# Side-chain changes in an antibody Fv against nucleoside diphosphate kinase regulator

The target was the bacterial nucleoside diphosphate kinase regulator.

Target sequence: METRAIYVTEDDLSRLEEILDTIPFRDRKDLQKLEDELASAMIVDPKDVPPNVVTMNSRVKLRDVRADKEMTISLVFPNDANISEGKISILSPIGTAILGFGAGDTLDLSVRSFAKKIRIEEILYQPGATGSHDL

Starting Fv, numbered sequentially along each chain: VH: EVQLVESGGGLVQPGGSLRLSCAASGYTFGLLNMNWVRQAPGKGLEWVGRIAPELRIIQYSGKFKGRFTISADTSKNTAYLQMNSLRAEDTAVYYCARPYRRFGIRLAVWGQGTLVTVSS VL: DIQMTQSPSSLSASVGDRVTITCRSSQSLEDSRGNNYLEWYQQKPGKAPKLLIYKASNLASGVPSRFSGSGSGTDFTLTISSLQPEDFATYYCFQGGDYVYTFGQGTKVEIK

Predicted complex (target, then binder):
């Protein structure tokens, strides 16, 4: 298993850890990768998050490499999830895979027993970036 | 530093309602969950439920679902336990308690408790 | 819900005695990293409970070293190596690994 350090704010780390604590440990088997990534995460102030890194509440353009199909999603906490609005929970397979990665990264994941390659094409919005569209 | 203060206990008749408060200070209230635990006179400890205020996650022991409601007001750093349709068996000291997440401790800091007496 | 069963329900012992209290859970409390989500609490009359042990075997800050915890999976033990007069209290085991947290029924320790 190859582990890559990811960047998170202290507040987002706290929120993610709280969510995981609400799930019984025996039901977190599919979340082991997320737990491992958080355990080794680089904790940064919001202003110090690299602007090309996916964070909670980022809006990103993804490509399913095999299907050559593009999708735009927002990475959200579970309570804010809404597939029809493109809001994907951090607890989903795609959500757990993309947190902390950046544009140009390709990620391997398994969805319903199918192997998929998802590339992060562009980060359209990242909350920590100064001068974002959220002004 | 960290303090939890329960209030709102008292004497209430069966079938009545009561709202307990847990005022928190000395930490960032909304980022940690808050637990309610009760203890009937001469009996053991019983976990009632918890709330994660910012995440809006609320969990209950199945024994209390439907009669008790946990909520929070982050602007007041206060968690609440709304108790409805009270029975004599609900007579207890009610505590709030919060975690020390760094070490995986679930109930690290406790309030002093507030007594609820359900009696005719 | 995970049921927590303590034994004994009460005991009497003399100052200096070694005391053991056992706790059994209806399901394993151990995660894939070997952490056991089992805590021990001490409660004296009229007071809120106080944490003694977390993750089955770690002594909480300020707790005397005569207290120790051991066990894993479903079977856990709290030991007081040399009972002191201030250890008169009720002791509870507690699991914090499920959606619903549960306490054992408690063990009352009386000093002869």
């Amino acid at each position: 298993m190859e582990t890559r350090a990811i960047y998170v704010t202290e507040d987002d780390l706290s929120r993610l850890e709280e969510i995981l604590d609400t799930i019984p440990f025996r039901d977190r088997k599919d979340l082991q990768k997320l737990e491992d990534e958080l355990a080794s995460a680089m904790i940064v102030d919001p202003k110090d998050v690299p602007p090309n890194v996916v964070t909670m509440n980022s809006r990103v353009k993804l490509r399913d490499v095999r299907a050559d199909k593009e999708m735009t999603i927002s990475l959200v906490f579970p309570n804010d999830a809404n597939i029809s609005e493109g809001k994907i929970s951090i607890l989903s397979p795609i959500g757990t895979a993309i947190l902390g990665f950046g544009a140009g990264d390709t990620l391997d994941l398994s969805v319903r027993s199918f192997a998929k390659k998802i590339r992060i094409e562009e980060i359209l919005y990242q909350p920590g970036a100064t001068g974002s569209h959220d002004l | 530093e960290v303090q939890l203060v329960e209030s709102g206990g008292g004497l209430v008749q069966p079938g009545g309602s009561l709202r307990l408060s847990c005022a928190a200070s000395g930490y960032t209230f909304g980022l940690l969950n808050m637990n309610w635990v009760r203890q009937a006179p001469g009996k053991g400890l019983e976990w009632v439920g918890r709330i994660a205020p910012e995440l809006r996650i609320i969990q209950y022991s199945g024994k209390f679902k439907g009669r008790f409601t946990i909520s929070a007001d982050t602007s007041k750093n206060t968690a609440y336990l709304q108790m409805n349709s009270l029975r004599a068996e609900d007579t207890a000291v009610y505590y709030c308690a919060r975690p020390y997440r760094r070490f995986g401790i679930r109930l690290a800091v406790w309030g002093q408790g507030t007594l609820v007496t359900v009696s005719s | 819900d995970i049921q927590m069963t303590q034994s004994p329900s009460s005991l009497s012992a003399s100052v200096g005695d070694r005391v053991t209290i056992t706790c059994r859970s209806s399901q394993s409390l151990e995660d894939s990293r070997g952490n056991n989500y089992l805590e021990w609490y001490q409660q004296k009359p009229g007071k809120a409970p106080k944490l003694l042990i977390y993750k089955a075997s770690n002594l909480a800050s300020g707790v005397p070293s005569r207290f120790s915890g051991s066990g894993s999976g479903t079977d856990f033990t709290l030991t007081i190596s040399s009972l002191q007069p201030e250890d008169f209290a009720t002791y509870y085991c507690f699991q914090g690994g499920d959606y619903v947290y549960t306490f054992g029924q408690g063990t009352k320790v009386e000093i002869k």

All structures here were computed models, and the binding outcomes were predicted from them, not measured.

## Step 1: H:L55Y/L:G97R

This step put tyrosine in CDR-H2 of the heavy chain (H:) and arginine in CDR-L3 of the light chain (L:). The starting Fv could not be placed reliably on the target, so the old residues had no assignable partners.

The pair ranked lower and was dropped. Its placement was also uncertain, leaving no contacts to explain the result.

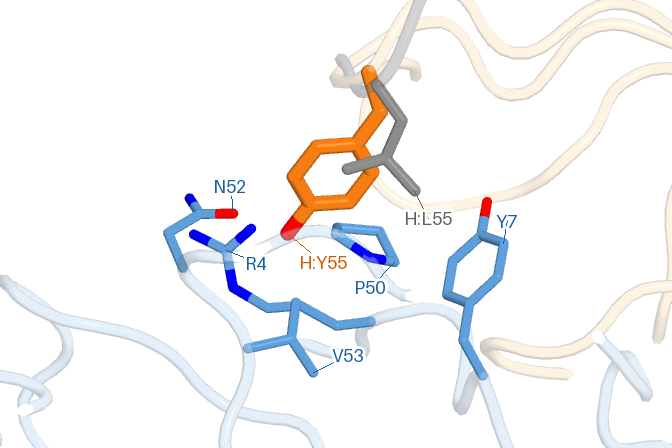
H:L55Y near target residues R4, Y7, P50, N52 and V53, with the old binder overlaid on the new pose (old side chain gray, new orange, target blue). Only one of the repeated predictions is pictured each time, with dashes for its possible hydrogen bonds; the discussion ignores those that don't recur across predictions.

## Step 2: H:N33S

An asparagine in CDR-H1, likewise without a known partner, was shortened to serine.

Predicted binding was stronger, and this design became the parent for further changes. H:S33 hydrogen-bonded to E18 on a target helix (residues without a prefix belong to the target). A short hydroxyl donor probably suited a close approach to that carboxylate.

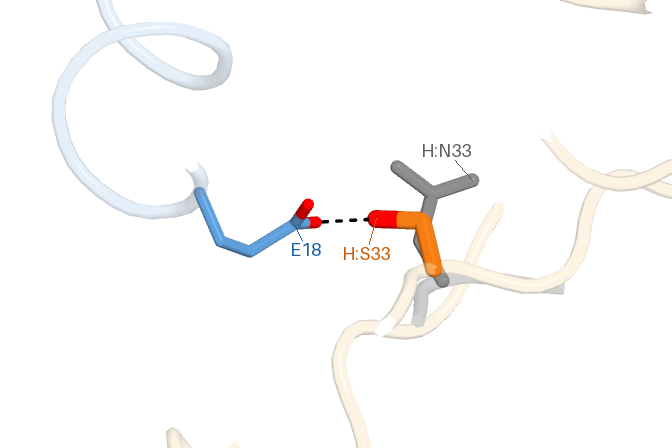
H:N33S beside target E18.

## Step 3: H:Q59E

H:Q59 in CDR-H2, which only grazed T22, became a glutamate of similar shape.

The calculation disfavored it, so glutamine stayed. H:E59 had no lasting target contact. Elsewhere, a salt bridge from L:R33 to E35 appeared and one from H:R56 to D80 disappeared. Extra negative charge may have been unwelcome near this acidic surface.

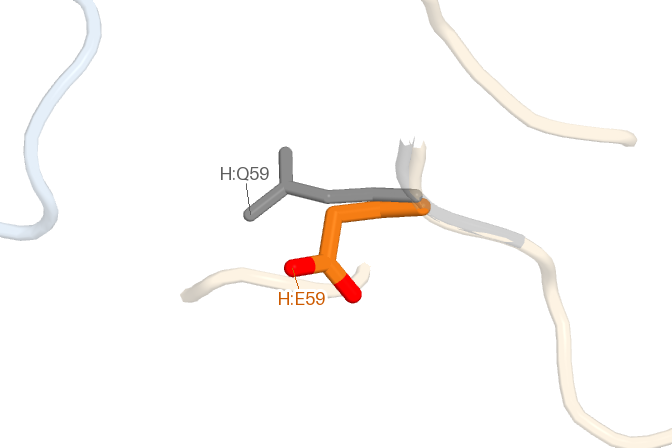
H:Q59E with the old binder overlaid on the new pose and no target residue close enough to draw.

## Step 4: H:F29K/H:P99F

A CDR-H1 phenylalanine became lysine, and a CDR-H3 proline became phenylalanine. Neither old residue had touched the target consistently.

The pair was expected to enhance affinity greatly and was carried forward. H:K29 merely brushed L135 and H:F99 had no steady partner, but the pose shifted. H:R50 gained a hydrogen bond to the T22 backbone and H:E54 settled against I19 and P78, while H:L31 left D11 and R15. The benefit probably came from reshaped loops, though neither change could be credited alone.

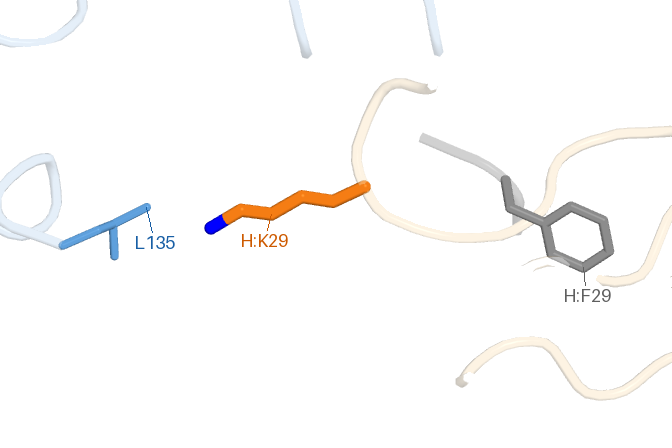
H:F29K and target L135, with the old binder overlaid on the new pose.

## Step 5: H:T28S/L:S32G/L:Y99D

H:T28 in CDR-H1 and L:S32 in CDR-L1 had no persistent contacts. L:Y99 in CDR-L3 lay against P24 and hydrogen-bonded to D27.

This combination ranked higher and became the parent. H:S28 and L:G32 remained unengaged, and L:D99 only skimmed P24. Elsewhere, H:A52 met T22, H:E54 traded P78 for R15, and the H:P53 backbone hydrogen-bonded to N79. Better seating of CDR-H2 may have outweighed the lost tyrosine contacts, but the responsible change was not isolated.

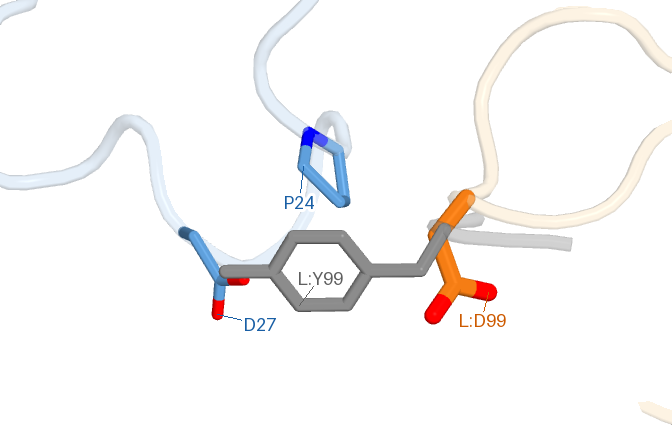
L:Y99D with target P24 and D27.

## Step 6: H:A52T

H:A52 in CDR-H2, whose methyl group rested on T22, became threonine.

Predicted binding was much weaker, and alanine was retained. H:T52 made only glancing contact with T22, and the backbones of H:P53 and H:E54 lost their hydrogen bonds to N79. The branched side chain was probably too bulky for this spot and displaced the loop.

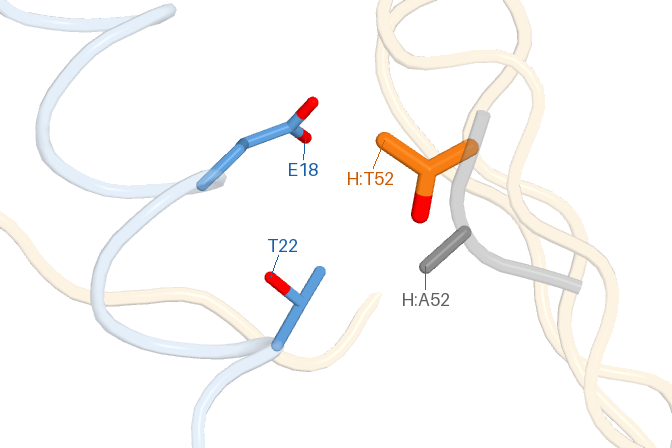
H:A52T with target E18 and T22.

## Step 7: H:Y27L/H:Y100M

Both tyrosines gave way to nonaromatic hydrophobic residues. H:Y27 in CDR-H1 had no regular partner, while H:Y100 in CDR-H3 lightly touched E18 and D21.

The pair was disfavored by the calculation and discarded. H:M100 packed against E18 and H:L27 stayed unengaged, but the CDR-H2 backbone bonds to N79 vanished. One or both rings may have helped support the loops.

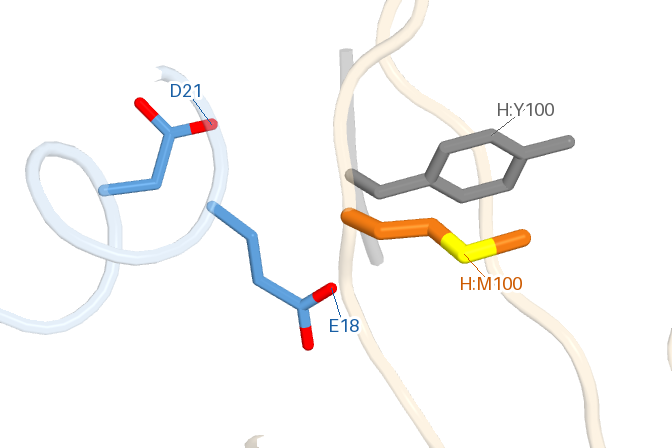
H:Y100M with target E18 and D21.

## Step 8: H:Y27F/L:Q27N

This step removed the hydroxyl from the noncontacting H:Y27 and shortened L:Q27 in CDR-L1, which hydrogen-bonded to R26.

The variant ranked far below the parent. Neither new residue held a target contact, and CDR-H2 lost its backbone bonds to N79. Asparagine kept the amide but apparently lacked the reach for R26, although this step alone could not divide the cost between the changes.

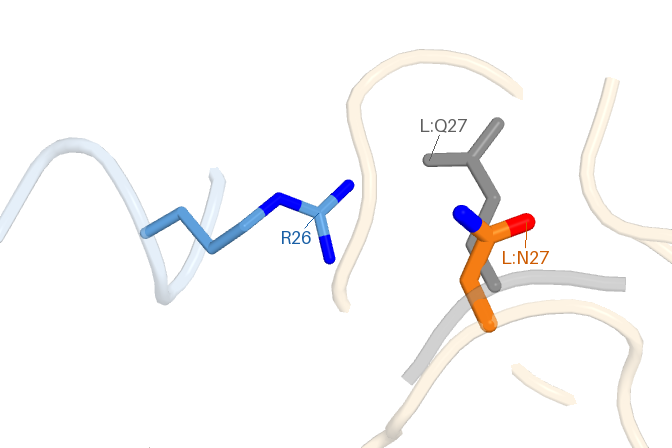
L:Q27N beside target R26.

## Step 9: L:L29D/L:Y37V/L:D99N

In CDR-L1, L:L29 brushed F25 and L:Y37 packed against it. L:D99 in CDR-L3 grazed the neighboring P24.

The changes were expected to reduce affinity sharply, and none was kept. All the new side chains lacked steady target contacts. Introducing a charge and removing a ring plausibly spoiled the hydrophobic surroundings of F25, while the part played by L:D99N remained unclear.

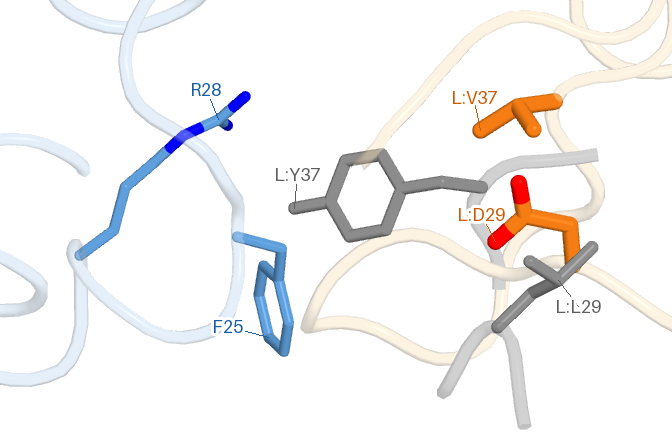
L:Y37V and L:L29D with target F25 and R28.

## Step 10: H:K29L/H:L31I/L:L29I

In the parent's CDR-H1, H:K29 lay against D11 and H:L31 had no stable partner. L:L29 in CDR-L1 just reached F25.

Predicted binding weakened, so the parent stood. H:I31 packed against R15 and L:I29 against F25, but H:L29 did not hold D11, and CDR-H2 lost contacts with I19, T22 and N79. The added packing seemingly could not repay those losses.

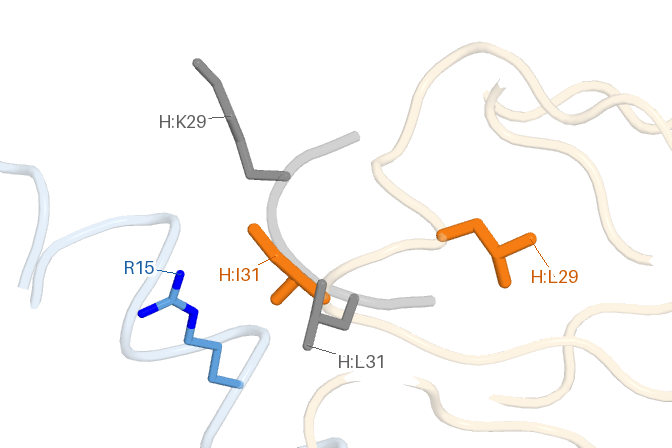
H:K29L and H:L31I near target R15, with the old binder overlaid on the new pose.

## Step 11: H:Y27F

The CDR-H1 change from step 8 was tried alone, on a tyrosine with no consistent target contact.

It ranked lower and was not adopted. H:F27 also stayed off the target, and CDR-H2 contacts with T22, R15 and N79 were lost or rearranged. Both leucine and phenylalanine lacked the hydroxyl, which may have supported the loop internally. The larger drop in step 8 suggested that L:Q27N carried its own cost.

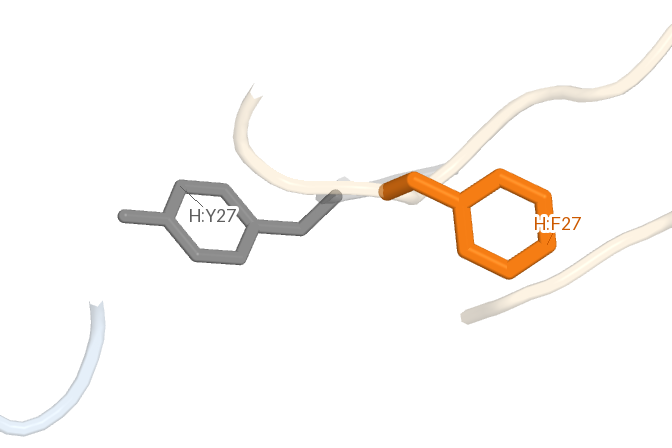
H:Y27F with the old binder overlaid on the new pose and no target residue within drawing range.

## Step 12: H:R101N/L:L29Q/L:D31H

H:R101 in CDR-H3 packed along E17 and D21 and formed salt bridges with D21 and E35, despite lying near the positive R28. L:L29 and L:D31 in CDR-L1 each touched F25 lightly.

The calculation strongly disfavored the set, and it was dropped. H:N101 hydrogen-bonded to D21, L:H31 packed against F25, and L:Q29 had no lasting partner. The pose moved, and H:S33 lost its bonds to E18. Removing the arginine's salt bridges was a likely contributor, though it was not tested separately.

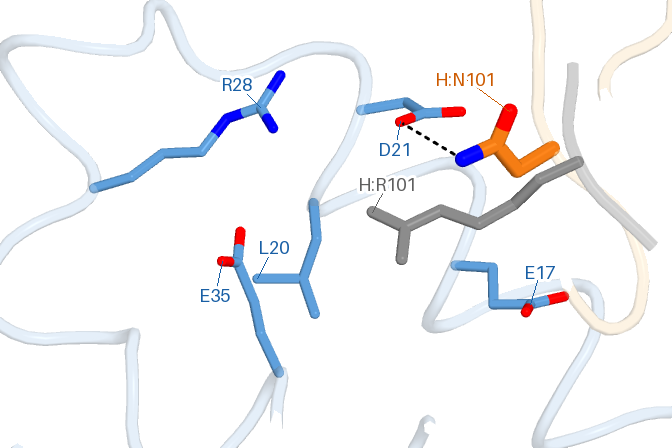
H:R101N among target E17, L20, D21, R28 and E35.

## Step 13: H:R102K

H:R102 in CDR-H3, salt-bridged to E10, became lysine and so kept its charge.

The swap was expected to reduce affinity, and arginine stayed. H:K102 only skimmed E10 and E17, without the salt bridge. Charge alone was apparently insufficient, perhaps because arginine reaches farther and its flat guanidinium pairs well with a carboxylate.

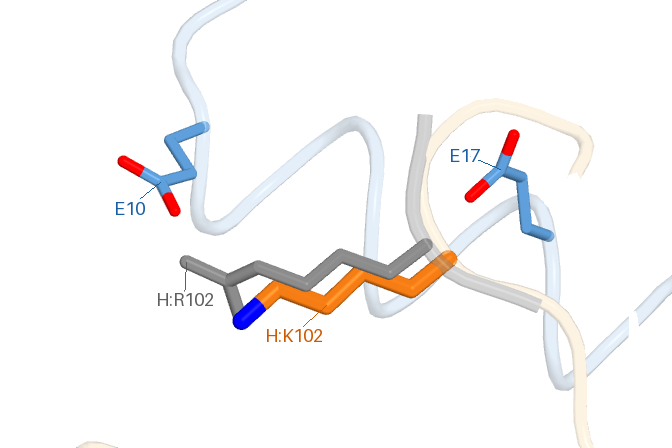
H:R102K with target E10 and E17.

## Step 14: H:K29H/H:R102N/L:D31V

This step replaced the CDR-H1 lysine resting on D11, the CDR-H3 arginine paired with E10, and the CDR-L1 aspartate at the edge of F25.

Predicted binding was far weaker than the parent's. H:H29 lay against R15, H:N102 brushed S14 and E17, and L:V31 packed against F25. Losing positive groups beside E10 and D11 probably hurt. As in steps 10 and 12, closer contact with F25 did not rescue the combination.

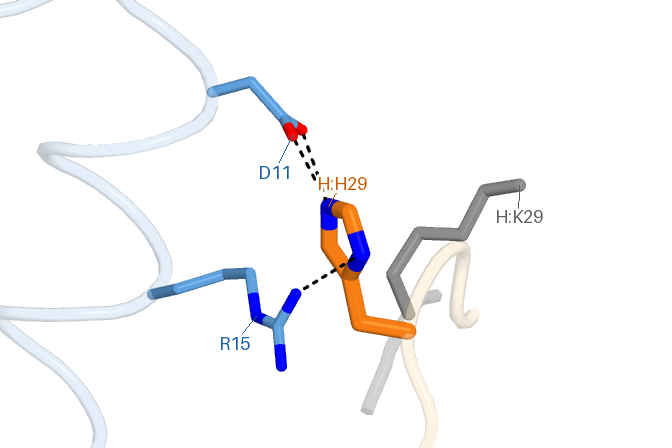
H:K29H near target D11 and R15, with the old binder overlaid on the new pose.

## Step 15: L:Y37V

One change from step 9 was made separately, replacing the CDR-L1 tyrosine that lay against F25.

The variant ranked lower, though less severely than the triple, and tyrosine was retained. L:V37 still packed against F25 this time, but H:A52 left T22 and H:P53 lost its bond to N79. The broader ring may have positioned the Fv better than valine could.

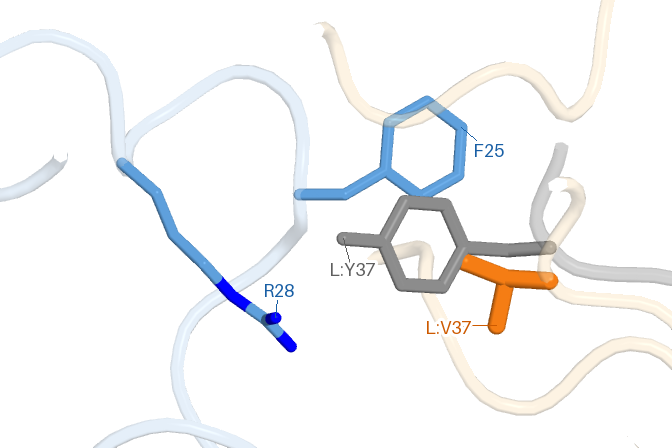
L:Y37V with target F25 and R28.

## Step 16: H:G30R/H:G104R

Both glycines became arginine. H:G30 in CDR-H1 had no steady partner, while the backbone of H:G104 in CDR-H3 hydrogen-bonded to E17.

Predicted binding was essentially unchanged, and the parent was kept. H:R30 formed a salt bridge with D11 but also packed against the like-charged R15. H:R104 lay against A39 and hydrogen-bonded to its backbone, in place of the E17 bond. Gains and costs may have canceled.

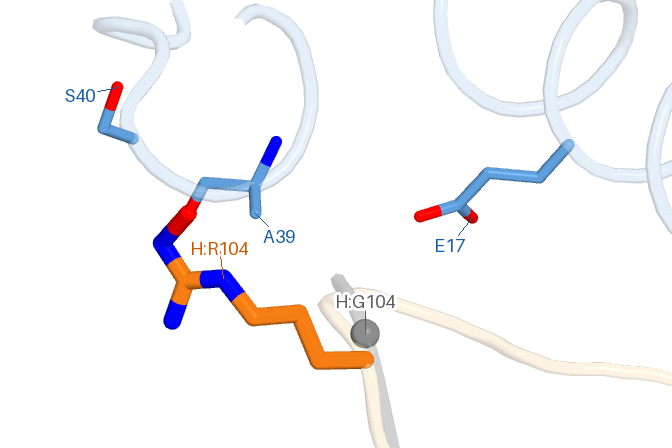
H:G104R with target E17, A39 and S40.

## The resulting design and the target's preferences

The best design came from step 5 and carried H:T28S/H:F29K/H:N33S/H:P99F/L:S32G/L:Y99D. It ranked far above the start, and its interface was modeled with confidence.

Final sequence: VH: EVQLVESGGGLVQPGGSLRLSCAASGYSKGLLSMNWVRQAPGKGLEWVGRIAPELRIIQYSGKFKGRFTISADTSKNTAYLQMNSLRAEDTAVYYCARFYRRFGIRLAVWGQGTLVTVSS VL: DIQMTQSPSSLSASVGDRVTITCRSSQSLEDGRGNNYLEWYQQKPGKAPKLLIYKASNLASGVPSRFSGSGSGTDFTLTISSLQPEDFATYYCFQGGDDVYTFGQGTKVEIK

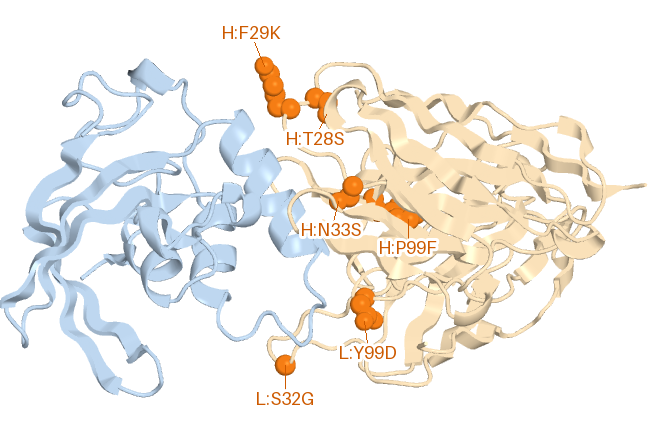
The whole final complex, with the target pale blue, the binder pale orange and side chains that differ from the start as orange spheres.

The predictions favored arginines in CDR-H3 facing the target's acidic helices: H:R98 with E18, H:R101 with D21 and E35, H:R102 with E10, and H:R106 with D21. Only H:R102 was tested alone, and even lysine fell short there. They also favored small residues at close approaches, namely serine at H:33 to bond with E18 and alanine at H:52 against T22. Nearby, hydrophobic H:L55 covered I19, T22, I23 and P78, while the backbones of H:P53 and H:E54 held N79, an arrangement disturbed in most of the later, lower-ranked variants.

On the light chain, the preferred model held the target's F25 and R26 loop. Aromatic L:Y37 and the L:G97 backbone engaged F25, while the long amide of L:Q27 and acidic L:D98 engaged R26.

The calculations argued against threonine at H:52, glutamate at H:59, valine at L:37, shorter replacements for the tested CDR-H3 arginines, and removal of the H:Y27 hydroxyl. Extra hydrophobic contacts or arginines brought no predicted gain when existing interactions were given up alongside them.